Designing a minibinder against a PAS domain-containing protein from Methanoregulaceae

The binder covers a largely hydrophobic surface on the target, a PAS domain-containing protein from Methanoregulaceae. The surface runs from a helix bearing tyrosine, isoleucine and leucine side chains to a group of strands and loops edged with aspartates and a serine. All structures here are computed, and every verdict on binding comes from a prediction rather than a measurement.

Target sequence: MKIICSFCNTVISPGRSAEDQVSHGVCKYCYTRILTEYGFNLKKFLNMLEAPVFLVDEDVNIIAANSLALAAVNKPIEETTGHICGDVLECINAFLPEGCGKTPNCPDCTIRTSVNETYKTGTQTNRRPTDIIRKNGESEETARLLVSTRKDGSVVLLTLEFCAGV

Starting binder, 64 residues: SKRHMRKLRKILIEEAERLFLQLFKEKNGENSEEVKLSPHLKKMIRDDVESMPDEEVEEILFGN

Predicted structure:
Amino acid sequence: MKIICSFCNTVISPGRSAEDQVSHGVCKYCYTRILTEYGFNLKKFLNMLEAPVFLVDEDVNIIAANSLALAAVNKPIEETTGHICGDVLECINAFLPEGCGKTPNCPDCTIRTSVNETYKTGTQTNRRPTDIIRKNGESEETARLLVSTRKDGSVVLLTLEFCAGV
Amino acid sequence: SKRHMRKLRKILIEEAERLFLQLFKEKNGENSEEVKLSPHLKKMIRDDVESMPDEEVEEILFGN
Repeated sequence: MKIICSFCNTVISPGRSAEDQVSHGVCKYCYTRILTEYGFNLKKFLNMLEAPVFLVDEDVNIIAANSLALAAVNKPIEETTGHICGDVLECINAFLPEGCGKTPNCPDCTIRTSVNETYKTGTQTNRRPTDIIRKNGESEETARLLVSTRKDGSVVLLTLEFCAGV
Repeated sequence: SKRHMRKLRKILIEEAERLFLQLFKEKNGENSEEVKLSPHLKKMIRDDVESMPDEEVEEILFGN
């Protein structure tokens, strides 16, 4: 079977004879060009969203964050990516020895349960209210959030809306 | 981190597959129910992304 590039018509794989059926593929040069020109730009995509959004894995580790999310937590990107959600939000449970996700309180966390539900089932969640207790210097504060989750391939888009005019 | 970069590569692979699937659907101009990526193209995408330097993966996903 002769294989030609669908985008530039170069021969990728010659057939055994001139009468071989022709199939279409993508040559390496068109592949590279298309990926770089039209490929998904994660930063741009996340910043088009009009709410604080984190991209997370099934354990709620932060993979990426948009600008609104970074502003909402008052942290640079370097202090968010690769960290677990509770560390970034400064949830009081993240300061316990077990850490975020492993304390006795974490099985009932709306953020974690919503992410897990969406990851396992593909079903999105929409604006589930929750209160979290966050460290604020030497004091604690209650932050009211609306939690939305949507599956995107192998990851979850976690939208956090901070009530009280964030 | 090594775990973080594996996740970024997985995201890039998935997005490249979506891109090429979309482009082939547009090229065919018909009902897209049975358009699928060939195993050859899937392997090419995976091998290419897995061989990329970390900096290139980040530039593709987070560049200007």

The binder's long first helix stretches from target Ile63 at one end to target Ser6 and Phe7 at the other. Its second helix lies against target Val26 and Tyr31, and its third meets target Leu42 and Lys43. Substitutions are always in the binder. Each mutant is built on the best design so far and compared with it.

1. Q: What does Lys7Arg+Leu8Lys+Leu12Ile+Ile45Leu do to the starting design? A: The mutant is predicted to bind more weakly. Beforehand, Lys7 rests on target Asp57 and Ile63, Leu8 grazes target Ile63, and Leu12 makes no lasting contact. In the second helix, Ile45 lies against target Tyr31. The mutant cannot be placed reliably on the target, so its contacts are unknown and no single substitution can be blamed.

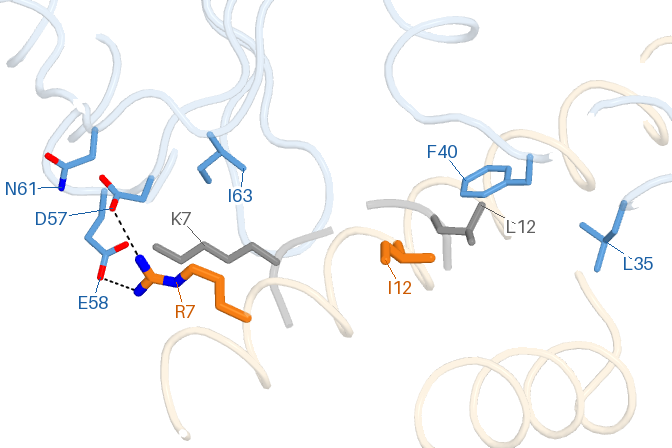
Lys7Arg and Leu12Ile with target Leu35, Phe40, Asp57 and Ile63; in the close-ups, old side chains are gray, new ones orange and target residues blue. The close-ups each come from a single predicted structure, whose polar contacts are dashed; a bond that most other predictions lack is treated as absent in the text.

2. Q: How does Arg3Gln+Glu14Pro+Ala16Gly+Ile45Val fare? A: The modelled interface deteriorates, and no dependable binding arrangement emerges. Arg3 and Ala16 only brush the target in the starting design, but Glu14 hydrogen-bonds to target Ser154, including its backbone. Proline cannot supply those bonds, and both proline and glycine tend to destabilize a helix. Damage to the first helix is thus a plausible cause, though Val45 also offers less bulk to target Tyr31.

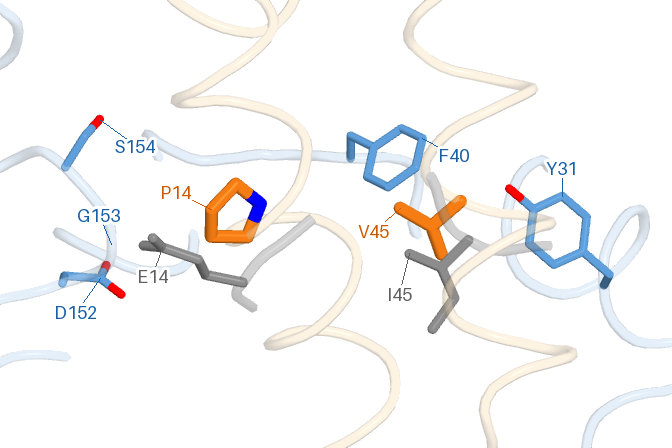
Glu14Pro and Ile45Val with target Tyr31, Phe40, Asp152, Gly153 and Ser154.

3. Q: What follows from Glu14Leu+Phe24Thr+Asp48Asn+Leu61Met? A: Weaker binding is predicted. The substitutions reach all three helices: Glu14 bonds to target Ser154, Phe24 covers target Ser6, Phe7 and Val26, Asp48 hydrogen-bonds to target Tyr31, and Leu61 sits against target Leu42. Losing a polar partner and an aromatic ring could both matter, but the mutant's position is too uncertain to tell.

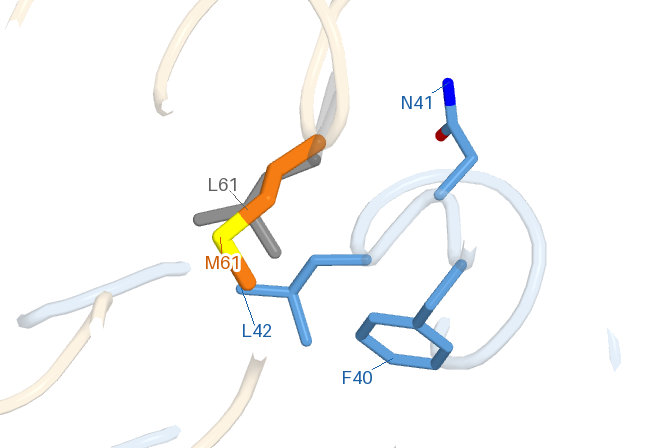
Leu61Met with target Phe40, Asn41 and Leu42.

4. Q: What is the effect of Lys10Arg+Leu23Gly+Ile45His+Met52Glu? A: This mutant is expected to bind more weakly, and it has no well-defined placement. Originally, Lys10 leans on target Ser154, Leu23 on target Phe7 and Ile34, and Ile45 on target Tyr31, while Met52 skims target Leu35. Exchanging three hydrophobic residues for glycine and polar ones may leave this nonpolar surface poorly matched.

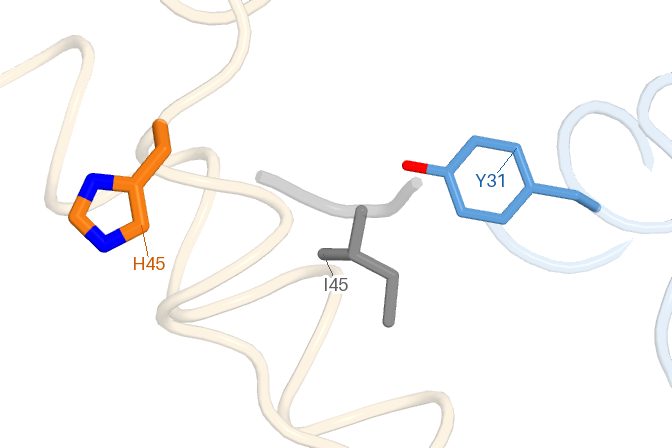
Ile45His beside target Tyr31, with the mutant overlaid on the starting design's pose.

5. Q: What happens with Leu23Ala alone? A: The modelled interface deteriorates. Leu23, late in the first helix, reaches target Phe7 and Ile34, and alanine leaves only a methyl group to do so. Alanine suits helices, so lost hydrophobic packing is the likelier explanation in this sequence, although the model offers no trustworthy complex in which to check.

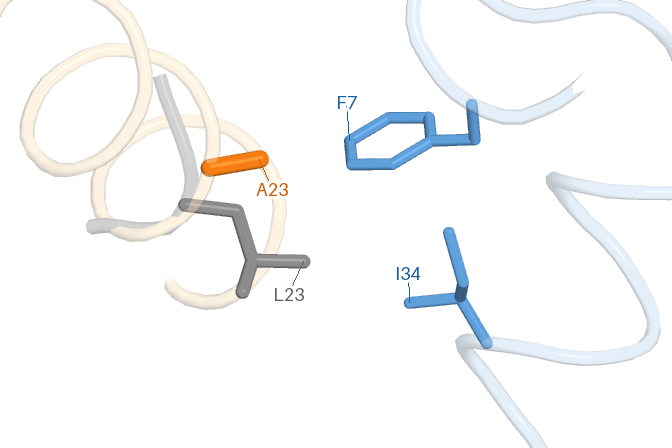
Leu23Ala with target Phe7 and Ile34, overlaid on the starting design's pose.

6. Q: How does the interface respond to Glu15Tyr? A: Predicted binding is essentially unchanged. Glu15, midway along the first helix, lies against target Phe40 and carries its negative charge close to that of target Asp152. Tyrosine keeps the Phe40 contact and replaces the repulsion with a hydrogen bond to Asp152. The chemistry looks more suitable, and the contacts do not explain why it brings no gain. The starting design stays in place.

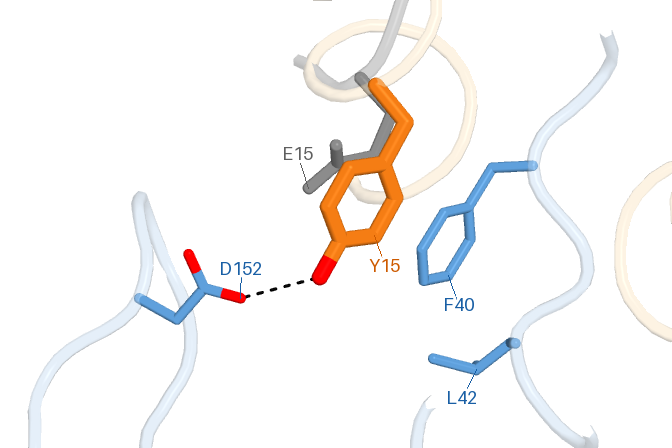
Glu15Tyr with target Phe40, Leu42 and Asp152.

7. Q: What does Leu61Tyr do in the third helix? A: The mutant is predicted to bind more weakly. Leu61 nestles against target Leu42 while its backbone hydrogen-bonds to the backbone of target Leu42 and Lys43. Those bonds require close approach, which a larger, rigid ring might obstruct. That remains an inference, since the mutant's orientation is unresolved.

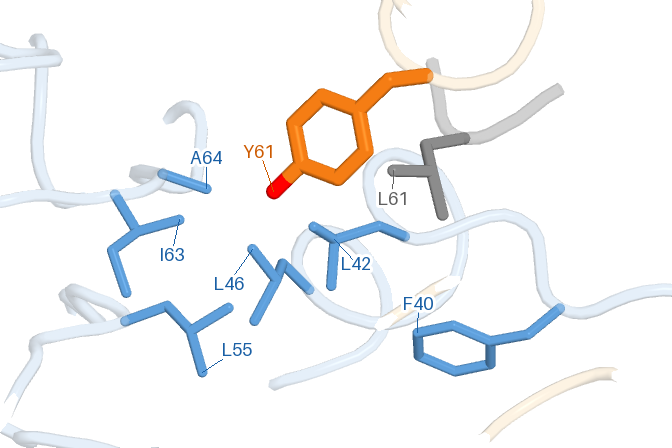
Leu61Tyr with target Phe40, Leu42, Leu55, Ile63 and Ala64, overlaid on the starting design's pose.

8. Q: What comes of Ile11Val? A: The modelled interface holds about level. In the first helix, Ile11 touches target Val155, whereas Val11 touches target Leu55. Elsewhere, binder Lys27 picks up target Phe7 and binder Met44 picks up target Lys28. Either branched hydrophobic side chain seems able to find a partner on these strands. The substitution is not carried forward.

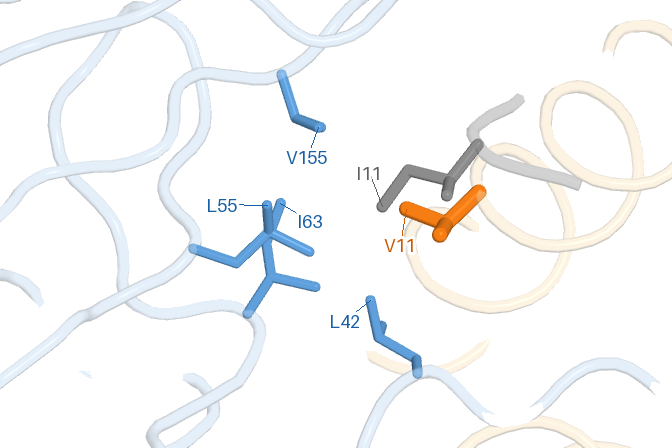
Ile11Val with target Leu42, Leu55, Ile63 and Val155.

9. Q: How does Leu19Ala compare with the starting design? A: Its predicted binding is weaker, with no reliable fit to the target. Leu19 projects from the first helix onto target Ile34 and Tyr38. Alanine probably falls short of these helical residues, which suggests that the position needs some hydrophobic bulk.

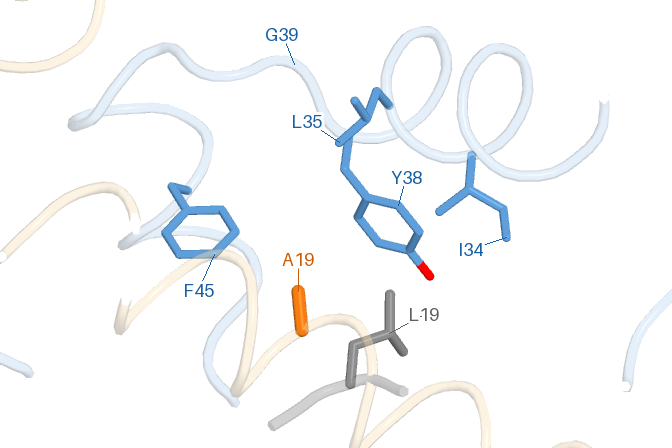
Leu19Ala with target Ile34, Leu35, Tyr38 and Phe45.

10. Q: What is the result of Ala16Arg? A: The mutant is predicted to bind far more tightly. Ala16, in the first helix, scarcely reaches target Leu35. Arginine lies against that leucine and hydrogen-bonds to target Tyr31, so its long nonpolar stem and polar tip both appear to find suitable partners. Binder Lys27, His40 and Met44 also gain contacts with target Phe7, Ile3 and Lys28, respectively. Made alone, this substitution earns the credit, and the mutant becomes the best design so far.

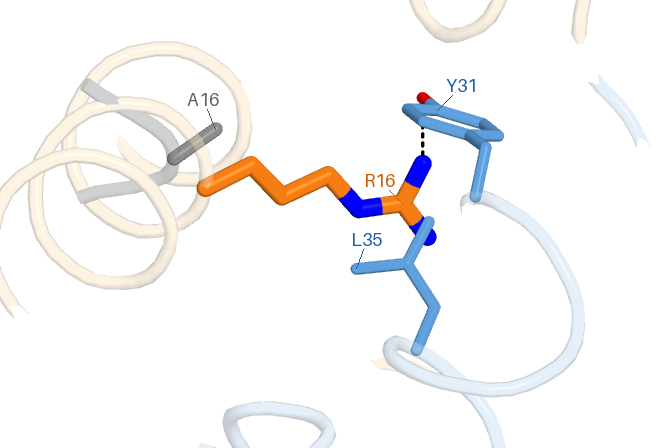
Ala16Arg with target Tyr31 and Leu35.

11. Q: With Arg16 in place, what does His4Tyr+Glu15Tyr+Leu19Ile+Leu23Ala do? A: The modelled interface improves, and all four substitutions are carried forward in the best design so far. Tyr4 keeps histidine's contacts with target Ile63 and Thr81 and adds a hydrogen bond to the Ile63 backbone. Tyr15 again trades repulsion for a bond to target Asp152. Ile19 retains target Tyr38 and shifts from target Ile34 to Leu35. Ala23 holds target Phe7 and Ile34 and adds Tyr38. Binder Gln22 and Glu26 now meet that tyrosine too, Glu26 with a hydrogen bond, while binder Lys27 loses its bond to target Ser6 and binder His40 leaves target Ile3. Smaller Ala23 may let the helix settle closer to target Tyr38, but it was unfavorable alone in mutant 5, so its effect seems to depend on context. No one substitution can claim the gain.

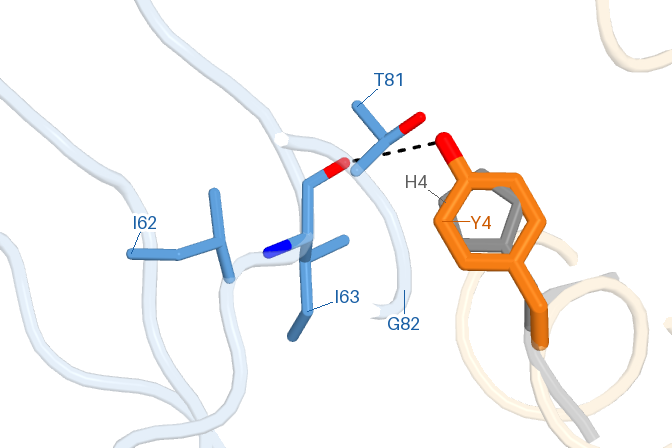
His4Tyr with target Ile62, Ile63, Thr81 and Gly82.

12. Q: What happens with Glu14Arg+Arg18Glu+Gln22Asn+Leu61Phe? A: Much weaker binding is predicted. Arg14 loses glutamate's bonds to target Ser154. Glu18 gives up arginine's salt bridge to target Asp152 and only grazes target Gly153, so swapping the two charges preserves neither interaction. The shorter Asn22 leaves target Tyr38. Phe61 keeps neither leucine's packing on target Phe40 and Leu42 nor its backbone bonds, echoing the result with tyrosine, though any of these losses could contribute.

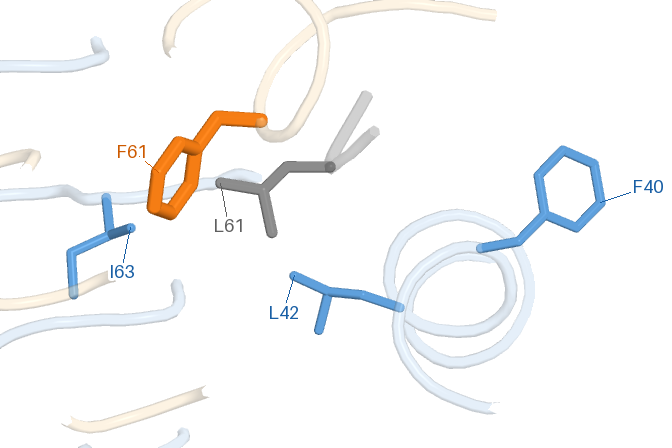
Leu61Phe with target Phe40, Leu42 and Ile63.

13. Q: How does Glu14Leu+Ile45Val+Glu59Tyr+Asn64Ser fare? A: The modelled interface deteriorates sharply. Leu14 rests on target Asp152 and Gly153 but cannot hydrogen-bond with its side chain, and both it and binder Lys10 lose touch with target Ser154. Val45 still meets target Tyr31. Near the binder's C terminus, Tyr59 drops a faint contact with target Asn41, and Ser64 loses asparagine's bond to target Lys43. The missing polar bonds are likely contributors, although none is tested separately.

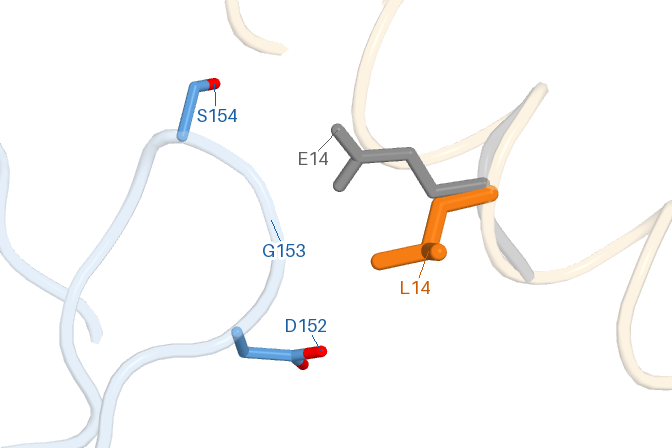
Glu14Leu with target Asp152, Gly153 and Ser154.

14. Q: What is the effect of Tyr4Gly+Leu8Phe+Phe20Tyr+Glu26Leu? A: This mutant is expected to bind far more weakly. Gly4 gives up tyrosine's hold on target Ile63 and Thr81, and Phe8, like leucine, only brushes target Ile63. Tyr20 gains a bond to the backbone of target Tyr31 but loses target Val26. Leu26 stays against target Tyr38 without glutamate's hydrogen bond. Binder Lys7 and Gln22 also slip off target Ile63 and Tyr38, respectively. The first helix appears loosened at both ends, despite new contacts from Tyr15 and Ile19 in its middle.

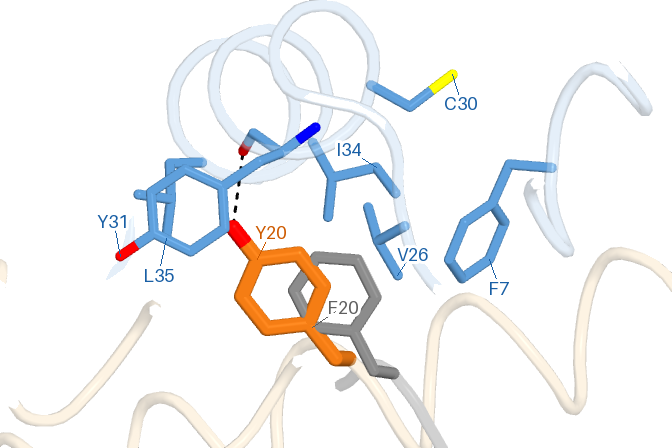
Phe20Tyr with target Phe7, Val26, Tyr31, Ile34 and Leu35.

15. Q: What follows from Ser32Ala+Glu34Gly+Met44Gln+Glu58Tyr? A: Predicted binding stays about the same. Binder positions 32 and 34, in a loop, and 58, in the third helix, have no persistent target contact before or after. In the second helix, Gln44 keeps target Tyr31 and exchanges methionine's contact with target Lys28 for a bond to the backbone of target Val26. Binder His40 regains target Ile3, while binder Leu41 and Ile45 lose target Tyr31. The gains and losses may cancel, and the substitutions are not kept.

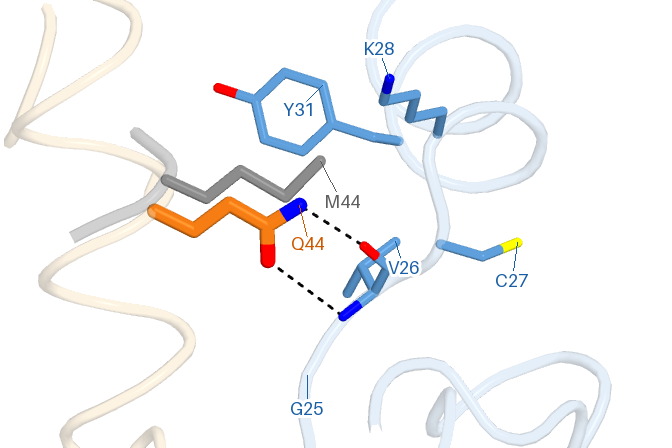
Met44Gln with target Gly25, Val26, Lys28 and Tyr31.

16. Q: What does Tyr15Asn+Ala23Ile+Phe24Tyr+Ser38Asn do? A: The modelled interface deteriorates. Asn15 still touches target Phe40 but no longer reaches target Asp152. Ile23 keeps target Phe7 and Tyr38 and loses Ile34, while Tyr24 rests on target Ser6 as phenylalanine did. In the loop, Asn38 retains a bond to the backbone of target His24 and adds one to target Ser23. Binder Gln22 loses its packing on target Tyr38 and binder Glu26 its bond to it. This would fit a bulkier residue 23 holding the helix away, though that substitution is not isolated.

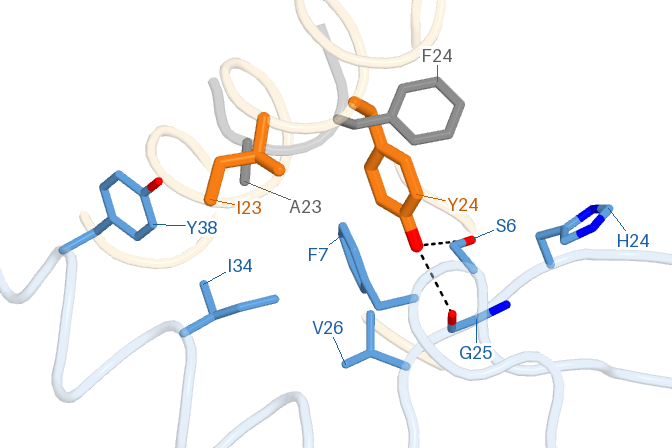
Ala23Ile and Phe24Tyr with target Ser6, Phe7, Val26, Ile34 and Tyr38.

The best design overall is mutant 11, which differs from the start by His4Tyr+Glu15Tyr+Ala16Arg+Leu19Ile+Leu23Ala. Its interface is modelled with confidence, and it is predicted to bind far more tightly than the starting design.

Final sequence: SKRYMRKLRKILIEYRERIFLQAFKEKNGENSEEVKLSPHLKKMIRDDVESMPDEEVEEILFGN

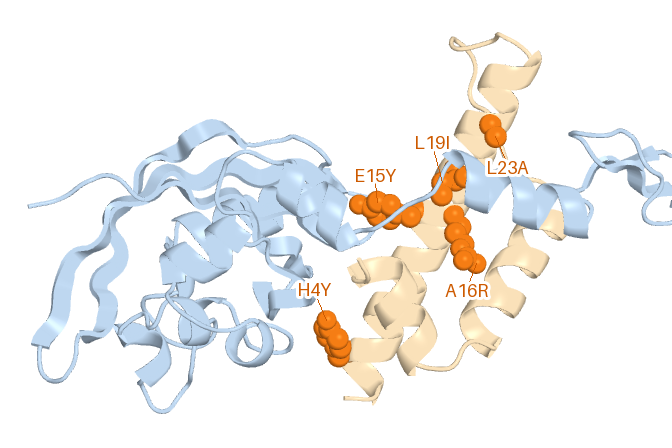
The whole final complex, with the target pale blue, the binder pale orange and side chains that differ from the start shown as orange spheres.

Against this target, the predictions favor a long first helix that combines hydrophobic packing with well-placed polar groups. The clearest preference is arginine at binder position 16, lying along target Leu35 and bonding to target Tyr31. Around it, the favored design has a sizeable aliphatic residue at 19 and phenylalanine at 20. Alanine at 23, with Gln22 and Glu26 against target Tyr38, is supported only in the company of the other substitutions. Tyrosines at binder positions 4 and 15, which both pack and hydrogen-bond to target Ile63 and Asp152 respectively, likewise have support as part of a group.

The predictions also favor keeping binder Glu14 for target Ser154, Arg18 for target Asp152, the second helix against target Tyr31, and Leu61 with its close backbone pairing at target Leu42 and Lys43. Binder position 11 tolerates valine, and positions 32, 34, 44 and 58 accept change together. An aromatic ring at 61, alanine at 19 and alanine at 23 on its own are disfavored. With less certainty, because they come only in combinations, so are replacing Glu14, reversing the charge at 18 and putting glycine or proline into the first helix.